# A nanobody interface on a bacterial amidohydrolase-related domain-containing protein

Target sequence: MIAPRGDWGELMEEQLAEENPEALLADGFDEALIGITANYHSPTVAVYDLAKCVKILMDQGMSDEEAVEYLSFNTLSAYVGPNGPLFIRTE

Starting nanobody (VHH): EVQLVESGGGLVQAGGSLRLSCAASGSLSNINGEGWYRQAPGKQRVVVASILSDGFKLYSNSVKGRFTISRDNAKNTVYLQMNSLKPEDTAVYYCWLKKLSGTDYWGQGTQVTVSS

Backbone model:
Amino acid sequence: MIAPRGDWGELMEEQLAEENPEALLADGFDEALIGITANYHSPTVAVYDLAKCVKILMDQGMSDEEAVEYLSFNTLSAYVGPNGPLFIRTE
Amino acid sequence: EVQLVESGGGLVQAGGSLRLSCAASGSLSNINGEGWYRQAPGKQRVVVASILSDGFKLYSNSVKGRFTISRDNAKNTVYLQMNSLKPEDTAVYYCWLKKLSGTDYWGQGTQVTVSS
Repeated sequence: MIAPRGDWGELMEEQLAEENPEALLADGFDEALIGITANYHSPTVAVYDLAKCVKILMDQGMSDEEAVEYLSFNTLSAYVGPNGPLFIRTE
Repeated sequence: EVQLVESGGGLVQAGGSLRLSCAASGSLSNINGEGWYRQAPGKQRVVVASILSDGFKLYSNSVKGRFTISRDNAKNTVYLQMNSLKPEDTAVYYCWLKKLSGTDYWGQGTQVTVSS
């Protein structure tokens, strides 16, 4: 189940935009955005929950296996510079 | 070798739109990703939008909701549709392509100037 983005998601996006307007966001995955980094030694970037990303794709019609393959090592390992998001496992 | 040829830059008033194109030619196998960087005067070149080989798209926070990246695989061309342009979008925009080997290719850059 994908929970709707609440006030917390909007606050995180607003704070991210203030701290790093160049931070990269994953198109179509707003509801998987669960945080921003707080490391003062690097740019603030978006943090996405990987399981929620899979759920978003499944709600769009993919099977579990298809969604995992779409988010495969190639997609998650692609380097887009220091402003790129992190995808984390919470479970 | 890969060659990237940009077009579509120019002068536009705030609130206007431009569409950038980047035609790729040469050895086009084993692509990791493509996209657009920009460099404003006195600033570092930064990613604006990227489209990965599997179609995954990324946008900088500063352009999300205003810019759209797309790719026409039949034409080997990547587009950046830029809407609701602001003076802070003024920069040289560079087309970019990265091979799985890690090698980067760059276009010549196209100037986008947004007047208030």

## The site

The target, a bacterial amidohydrolase-related domain-containing protein, met the binder mainly through CDR2 and the adjoining framework. Binder K57 and Y59 paired backbone to backbone with target D27 and L25. Beside them, binder F56 lay against target A26, F29, Y70, T75 and F87, and binder L58 against target L24, A26, V80 and P85. In the framework, N61 and S62 hydrogen-bonded to the target loop around P21, while K64 formed salt bridges with target E13 and D30.

Every structure and binding effect described here was predicted by computation, not measured. Numbering is sequential along each chain and follows no antibody scheme. All substitutions were in the binder, and each mutant was compared with the baseline, the best design up to that point.

## The CDR2 strand and its neighbors

N32S+L58G+Y59E probably left the binder holding the target far less tightly, according to the prediction. No reliable pose emerged, so the new contacts were unknown. Glycine removed the side chain that had covered the hydrophobic patch around target L24 and V80, and glutamate put a negative charge where Y59 had rested on target D27. Either could have contributed.

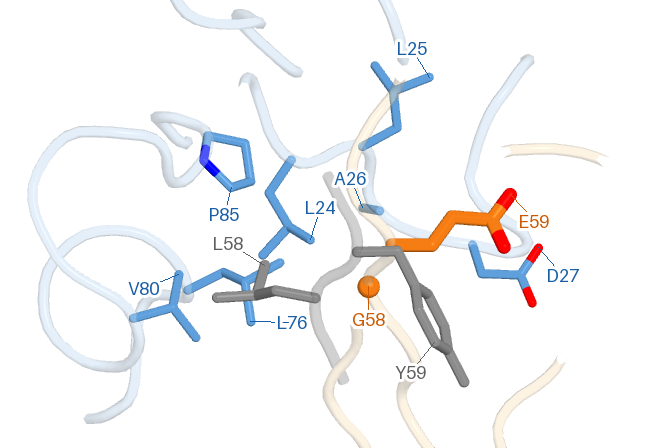
L58G and Y59E near target L24, D27, V80 and P85, with old side chains in gray, new ones in orange and target residues in blue. These views use one predicted model apiece and draw its polar contacts as dashes; the text goes by what most predictions agree on, which may be fewer bonds.

L52Y+F56D seemed to hurt predicted binding severely. Binder L52 had touched target A78 and F56 had occupied a largely aromatic pocket, but the mutant could not be placed with confidence. Burying a carboxylate among aromatic rings is costly, which made F56D the likelier cause.

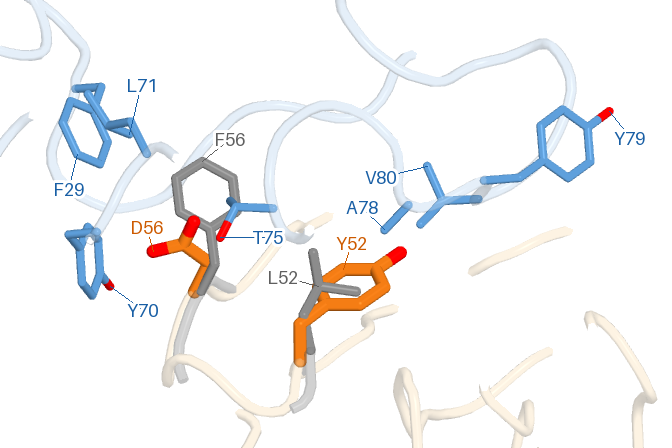
F56D and L52Y, laid onto the baseline pose, near target F29, Y70, T75 and A78.

Applied to the baseline, L52P+L58I disfavored binding in the model. No dependable pose was obtained. Proline may have distorted CDR2, and isoleucine, which branches closer to the backbone than leucine, may have fitted the target L24 and V80 patch poorly despite being similarly hydrophobic.

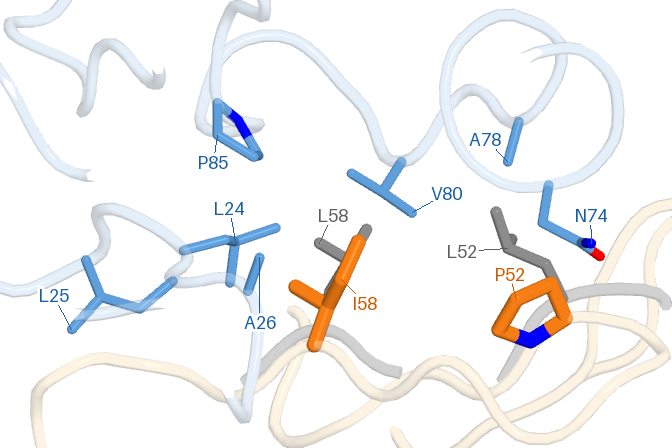
L58I and L52P beside target L24, A26, A78, V80 and P85.

Predicted affinity following N32Q+Y59P turned out much lower. The arrangement of the complex became uncertain. Binder N32 had only grazed target A78 and Y79, whereas Y59 had paired with the target L25 backbone. Proline lacks an amide hydrogen and restricts the main chain, so it plausibly broke that pairing.

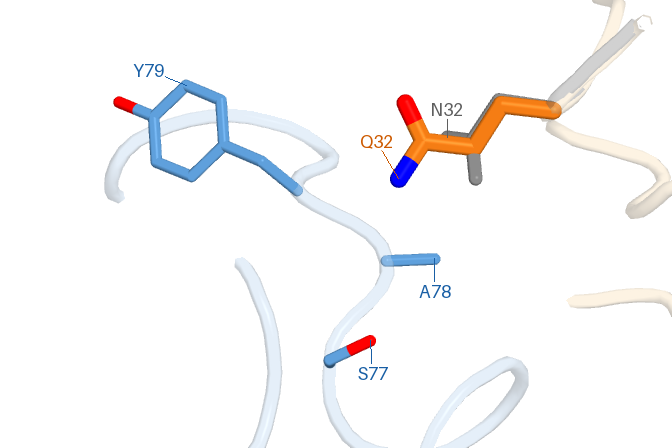
N32Q, superimposed on the baseline pose, near target S77, A78 and Y79.

F56H+L58Y was predicted to leave the binder much more loosely attached. Again there was no trustworthy pose to inspect. Histidine offered the pocket at target F29 and Y70 a smaller, more polar ring, and tyrosine may have been too bulky for the site of binder L58. The starting design remained the baseline.

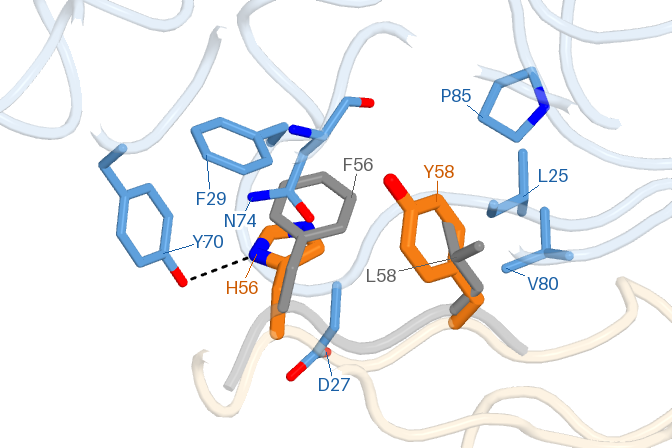
L58Y and F56H with target L25, F29, Y70, V80 and P85.

## The CDR2 turn and the target helix at Y70

D54E+F56I+W96Y seemed to help predicted binding, and the mutant became the baseline. Binder D54 had scarcely reached target Y70 and T75, whereas E54 lay against both and hydrogen-bonded to Y70 through its own backbone. Binder I56 kept target Y70 and added L76 but gave up the rest of the pocket. Binder Y96 brushed target V80, and binder N32 settled onto target A78. Closer engagement of the helix may have outweighed the lost ring, although no substitution was tested alone.

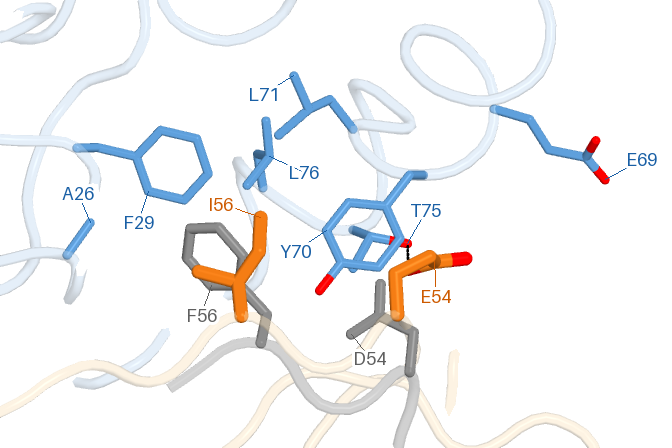
F56I and D54E near target F29, Y70, T75 and L76.

Applied to this baseline, L52G+S53N was computed to be binding-neutral and was not kept. Binder L52 had rested on target T75 and S53 had skimmed it, while neither replacement made a lasting contact. Binder E54 also lost its packing there, suggesting that these contacts contributed little.

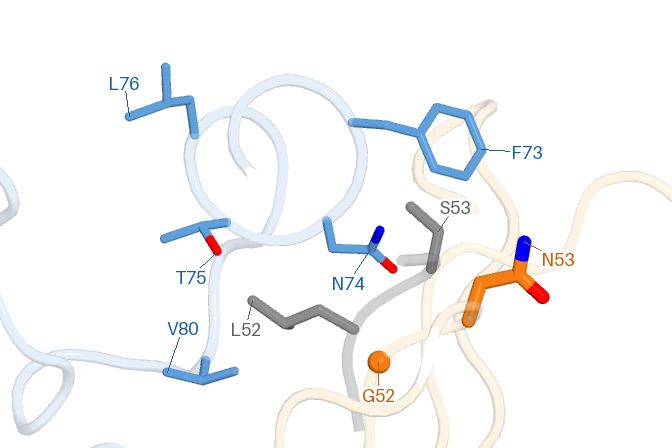
L52G and S53N beside target N74, T75 and L76.

Modelled affinity following N32W+G55A turned out essentially unchanged, and the baseline stood. At binder position 32, tryptophan exchanged target A78 for Y70, T75 and Y79, while binder A55 made only glancing contacts. Binder E54 lost both its hydrogen bond and its packing with target Y70, so gains and losses may have cancelled.

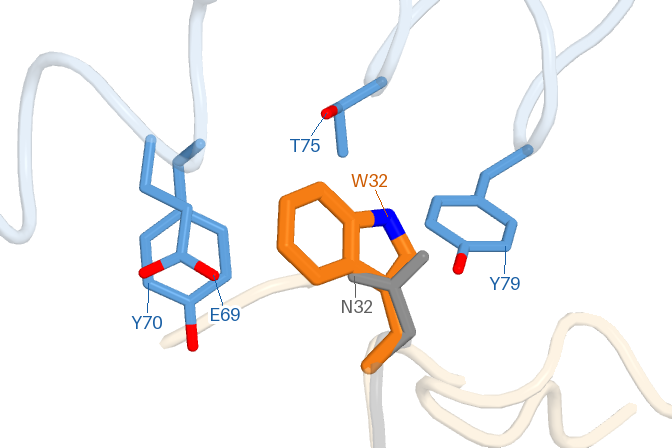
N32W near target Y70, T75 and Y79, with the old binder laid onto the new pose.

By prediction, I56S+Y59I probably left the binder gripping the target far less tightly. Binder S56 hydrogen-bonded to target Y70 and T75 but no longer reached L76. Binder I59 kept the pairing with target L25 but not the packing on D27, and binder N61 lost its backbone bond to target P21. The new hydrogen bonds apparently did not repay the lost nonpolar contact, perhaps because they only replaced bonds to water.

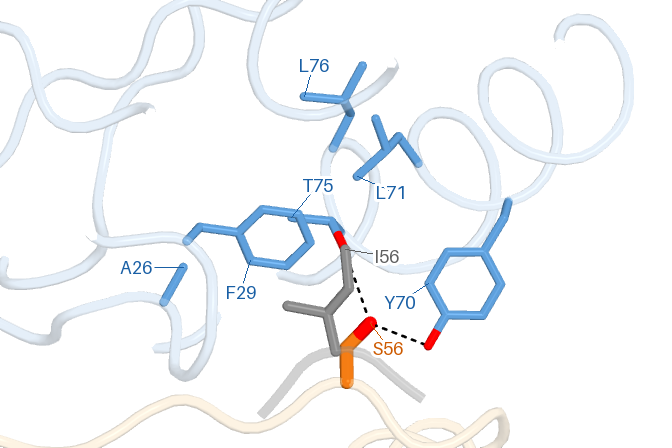
I56S among target F29, Y70, T75 and L76.

E54N+I56F appeared to strengthen binding in the model. The restored binder F56 regained target A26, F29 and F87, and its backbone hydrogen-bonded to target Y70. Binder N54 stayed against that tyrosine and now bonded to its backbone, though it no longer packed on target T75. Filling the pocket while still holding the helix was a plausible explanation. The mutant became the baseline, differing from the start by D54N+W96Y.

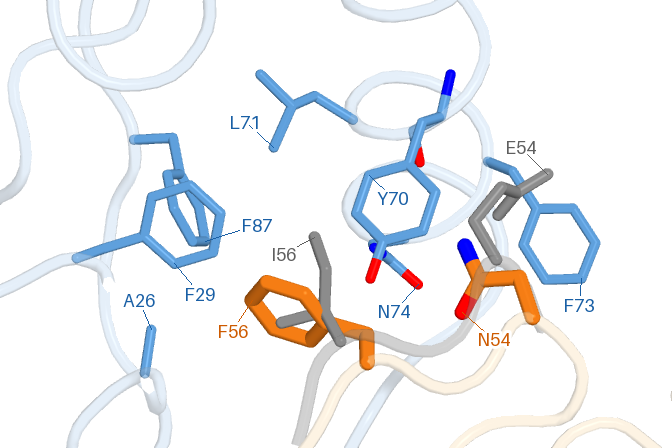
I56F and E54N with target A26, F29, Y70 and F87.

## The backbone pairing and the surrounding surface

Applied to the new baseline, K57D+Y59F strongly disfavored predicted binding. The pose shifted, and the backbone bonds to target D27 and L25 both disappeared. Binder D57 instead formed a salt bridge with target R89, and binder F59 only grazed target V68. Repulsion between the new aspartate and target D27 may have displaced the strand, although the loss of the tyrosine hydroxyl was not tested separately.

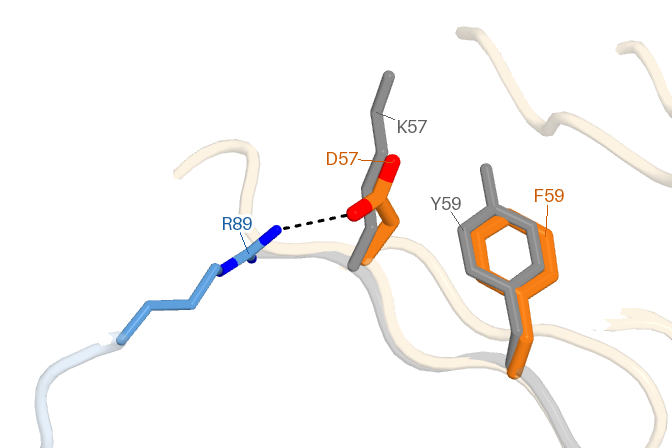
Y59F and K57D with target R89, the old binder superimposed on the new pose.

Computed affinity following L52Q+Y59S turned out about the same, and the baseline was retained. Binder Q52 lost the leucine's contact with target A78. Binder S59 preserved the pairing with target L25 and replaced packing on D27 with a hydrogen bond, while binder K57 now lay against that aspartate. A ring at position 59 thus appeared dispensable in this setting.

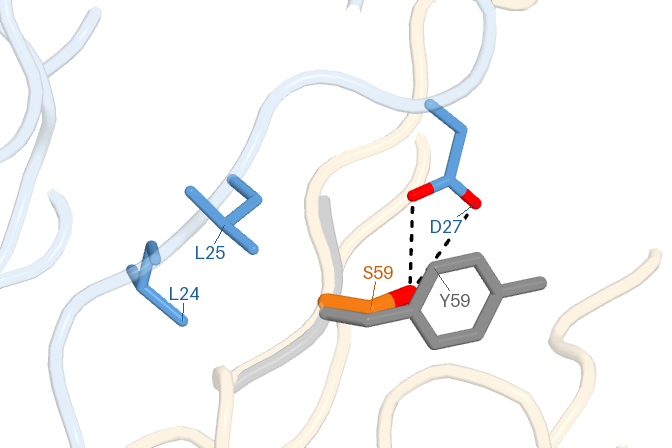
Y59S beside target L24, L25 and D27.

S50L+F56Y was expected to leave the binder bound much less tightly. Binder L50 pressed on target V80, which serine had hardly reached, but binder Y56 lost target F87 and binder L52 lost target A78. The pocket may have accommodated the added hydroxyl poorly, or the leucine may have crowded the interface. These modest contact changes did not fully explain so large a drop.

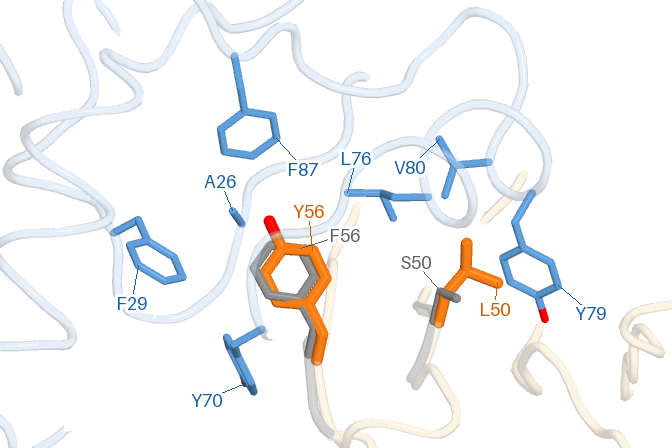
F56Y and S50L near target F29, Y70, V80 and F87.

L28I+L100S seemed not to matter for predicted binding and was not carried forward. Neither binder position, one in CDR1 and one in CDR3, touched the target consistently before or after substitution, which fitted the neutral result.

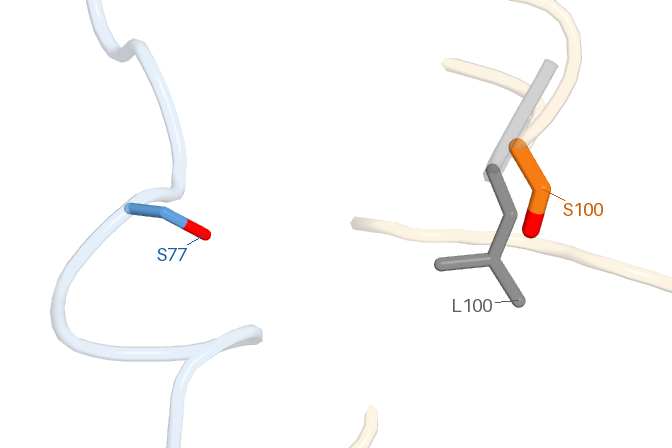
L100S shown with target S77.

## The aromatic pocket and its rim

Applied to the baseline, G33A+L52Y favored binding in the model, and both substitutions were carried forward. Whereas binder L52 had reached only target A78, Y52 spread across N74, T75 and A78. A broad ring with a polar tip plausibly suited this partly polar rim. Binder L58 regained target L24, although binder F56 lost target F87. Binder A33, like the glycine before it, made no steady contact, but it may have helped by stiffening CDR1.

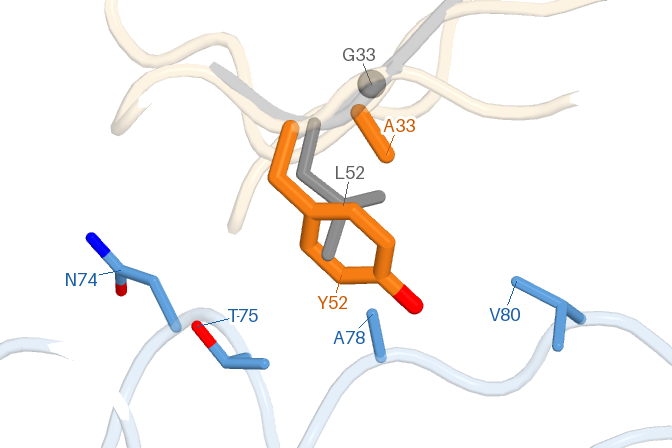
L52Y and G33A near target N74, T75, A78 and V80.

Predicted affinity following Y52D+N54I+Y59S turned out far lower. Binder D52 merely skimmed target N74 and T75. Binder I54 still touched target Y70 but could not make the asparagine's hydrogen bonds to that residue's backbone and to target T75. Binder S59 made the same contacts as in the earlier neutral mutant, which pointed to positions 52 and 54 as the likelier sources of the loss.

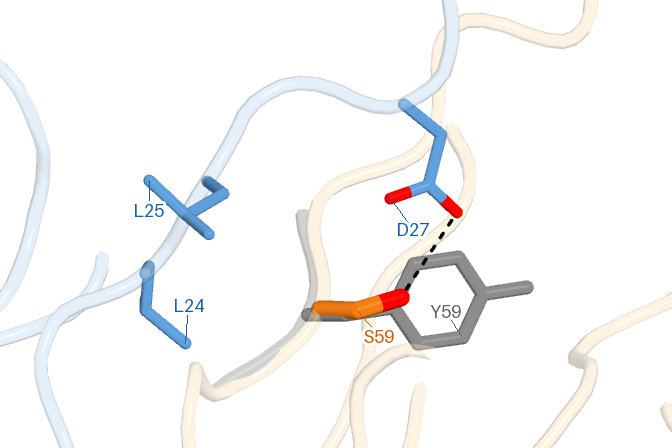
Y59S with target L24, L25 and D27.

N32G+F56K+L58I probably left the binder with a far weaker hold, as modelled. No credible pose remained. Lysine introduced a charge where binder F56 had met target A26, F29 and Y70, and isoleucine reshaped the neighboring hydrophobic contact. These changes likely mattered more than the loss of binder N32, whose contacts had been marginal.

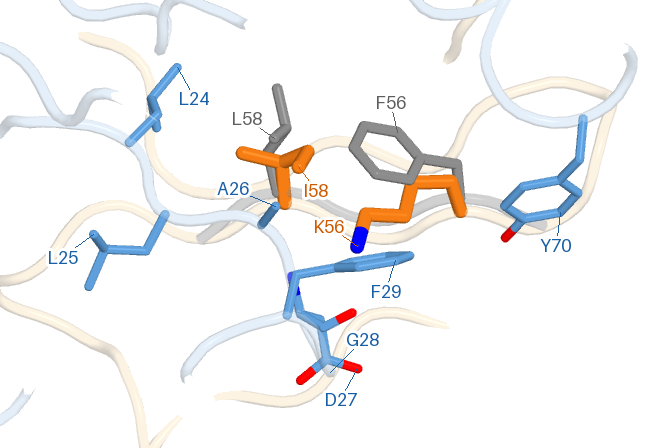
F56K and L58I, laid onto the baseline pose, near target L24, A26, F29 and Y70.

Y52F+F56H seemed to hurt computed binding greatly, so the baseline was unchanged. Binder F52 kept target N74 and A78 and traded T75 for V80. Binder H56 stayed against target F29 and Y70 and hydrogen-bonded to the latter, but lost A26. A polar ring in the pocket was a plausible cause, as in the earlier F56H mutant, though the missing hydroxyl at position 52 could also have contributed.

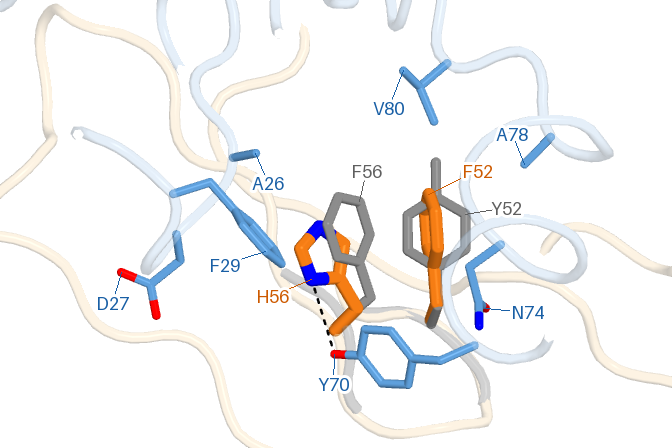
F56H and Y52F among target A26, F29, Y70, N74 and A78.

## The interface as a whole

The best design carried G33A+L52Y+D54N+W96Y. It was predicted to bind far better than the starting nanobody, with a confidently modelled interface.

Final sequence: EVQLVESGGGLVQAGGSLRLSCAASGSLSNINAEGWYRQAPGKQRVVVASIYSNGFKLYSNSVKGRFTISRDNAKNTVYLQMNSLKPEDTAVYYCYLKKLSGTDYWGQGTQVTVSS

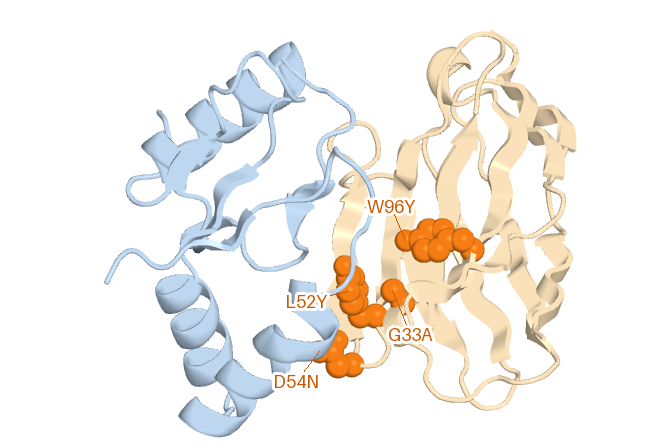
The whole final complex, with the target in pale blue, the binder in pale orange and side chains that differ from the start as orange spheres.

The predictions favored two hydrophobic anchors on the binder: phenylalanine at 56 against target A26, F29 and Y70, and leucine at 58 against target L24, A26, V80 and P85. Isoleucine served at 56 in one improved mutant, but every mutant with a charged or polar residue there, even tyrosine, fared far worse. Every mutant that replaced L58 also lost ground. Because substitutions always came in groups, these preferences remained inferences.

On the rim, the predictions favored tyrosine at binder 52, introduced together with A33, and asparagine at 54, which could hydrogen-bond to the target helix. Glycine and glutamine at 52 appeared in neutral mutants, so this position seemed more forgiving than the anchors. Binder positions 28 and 100 showed no evident preference, and the framework contacts of N61, S62 and K64 were present in the final design but never tested by substitution.

Finally, the predictions favored keeping the backbones of binder K57 and Y59 paired with target D27 and L25, with serine at 59 tolerated in one context. The features to avoid were proline in CDR2, acidic side chains beside target D27, polar groups at 56, and a change of side-chain shape at 58.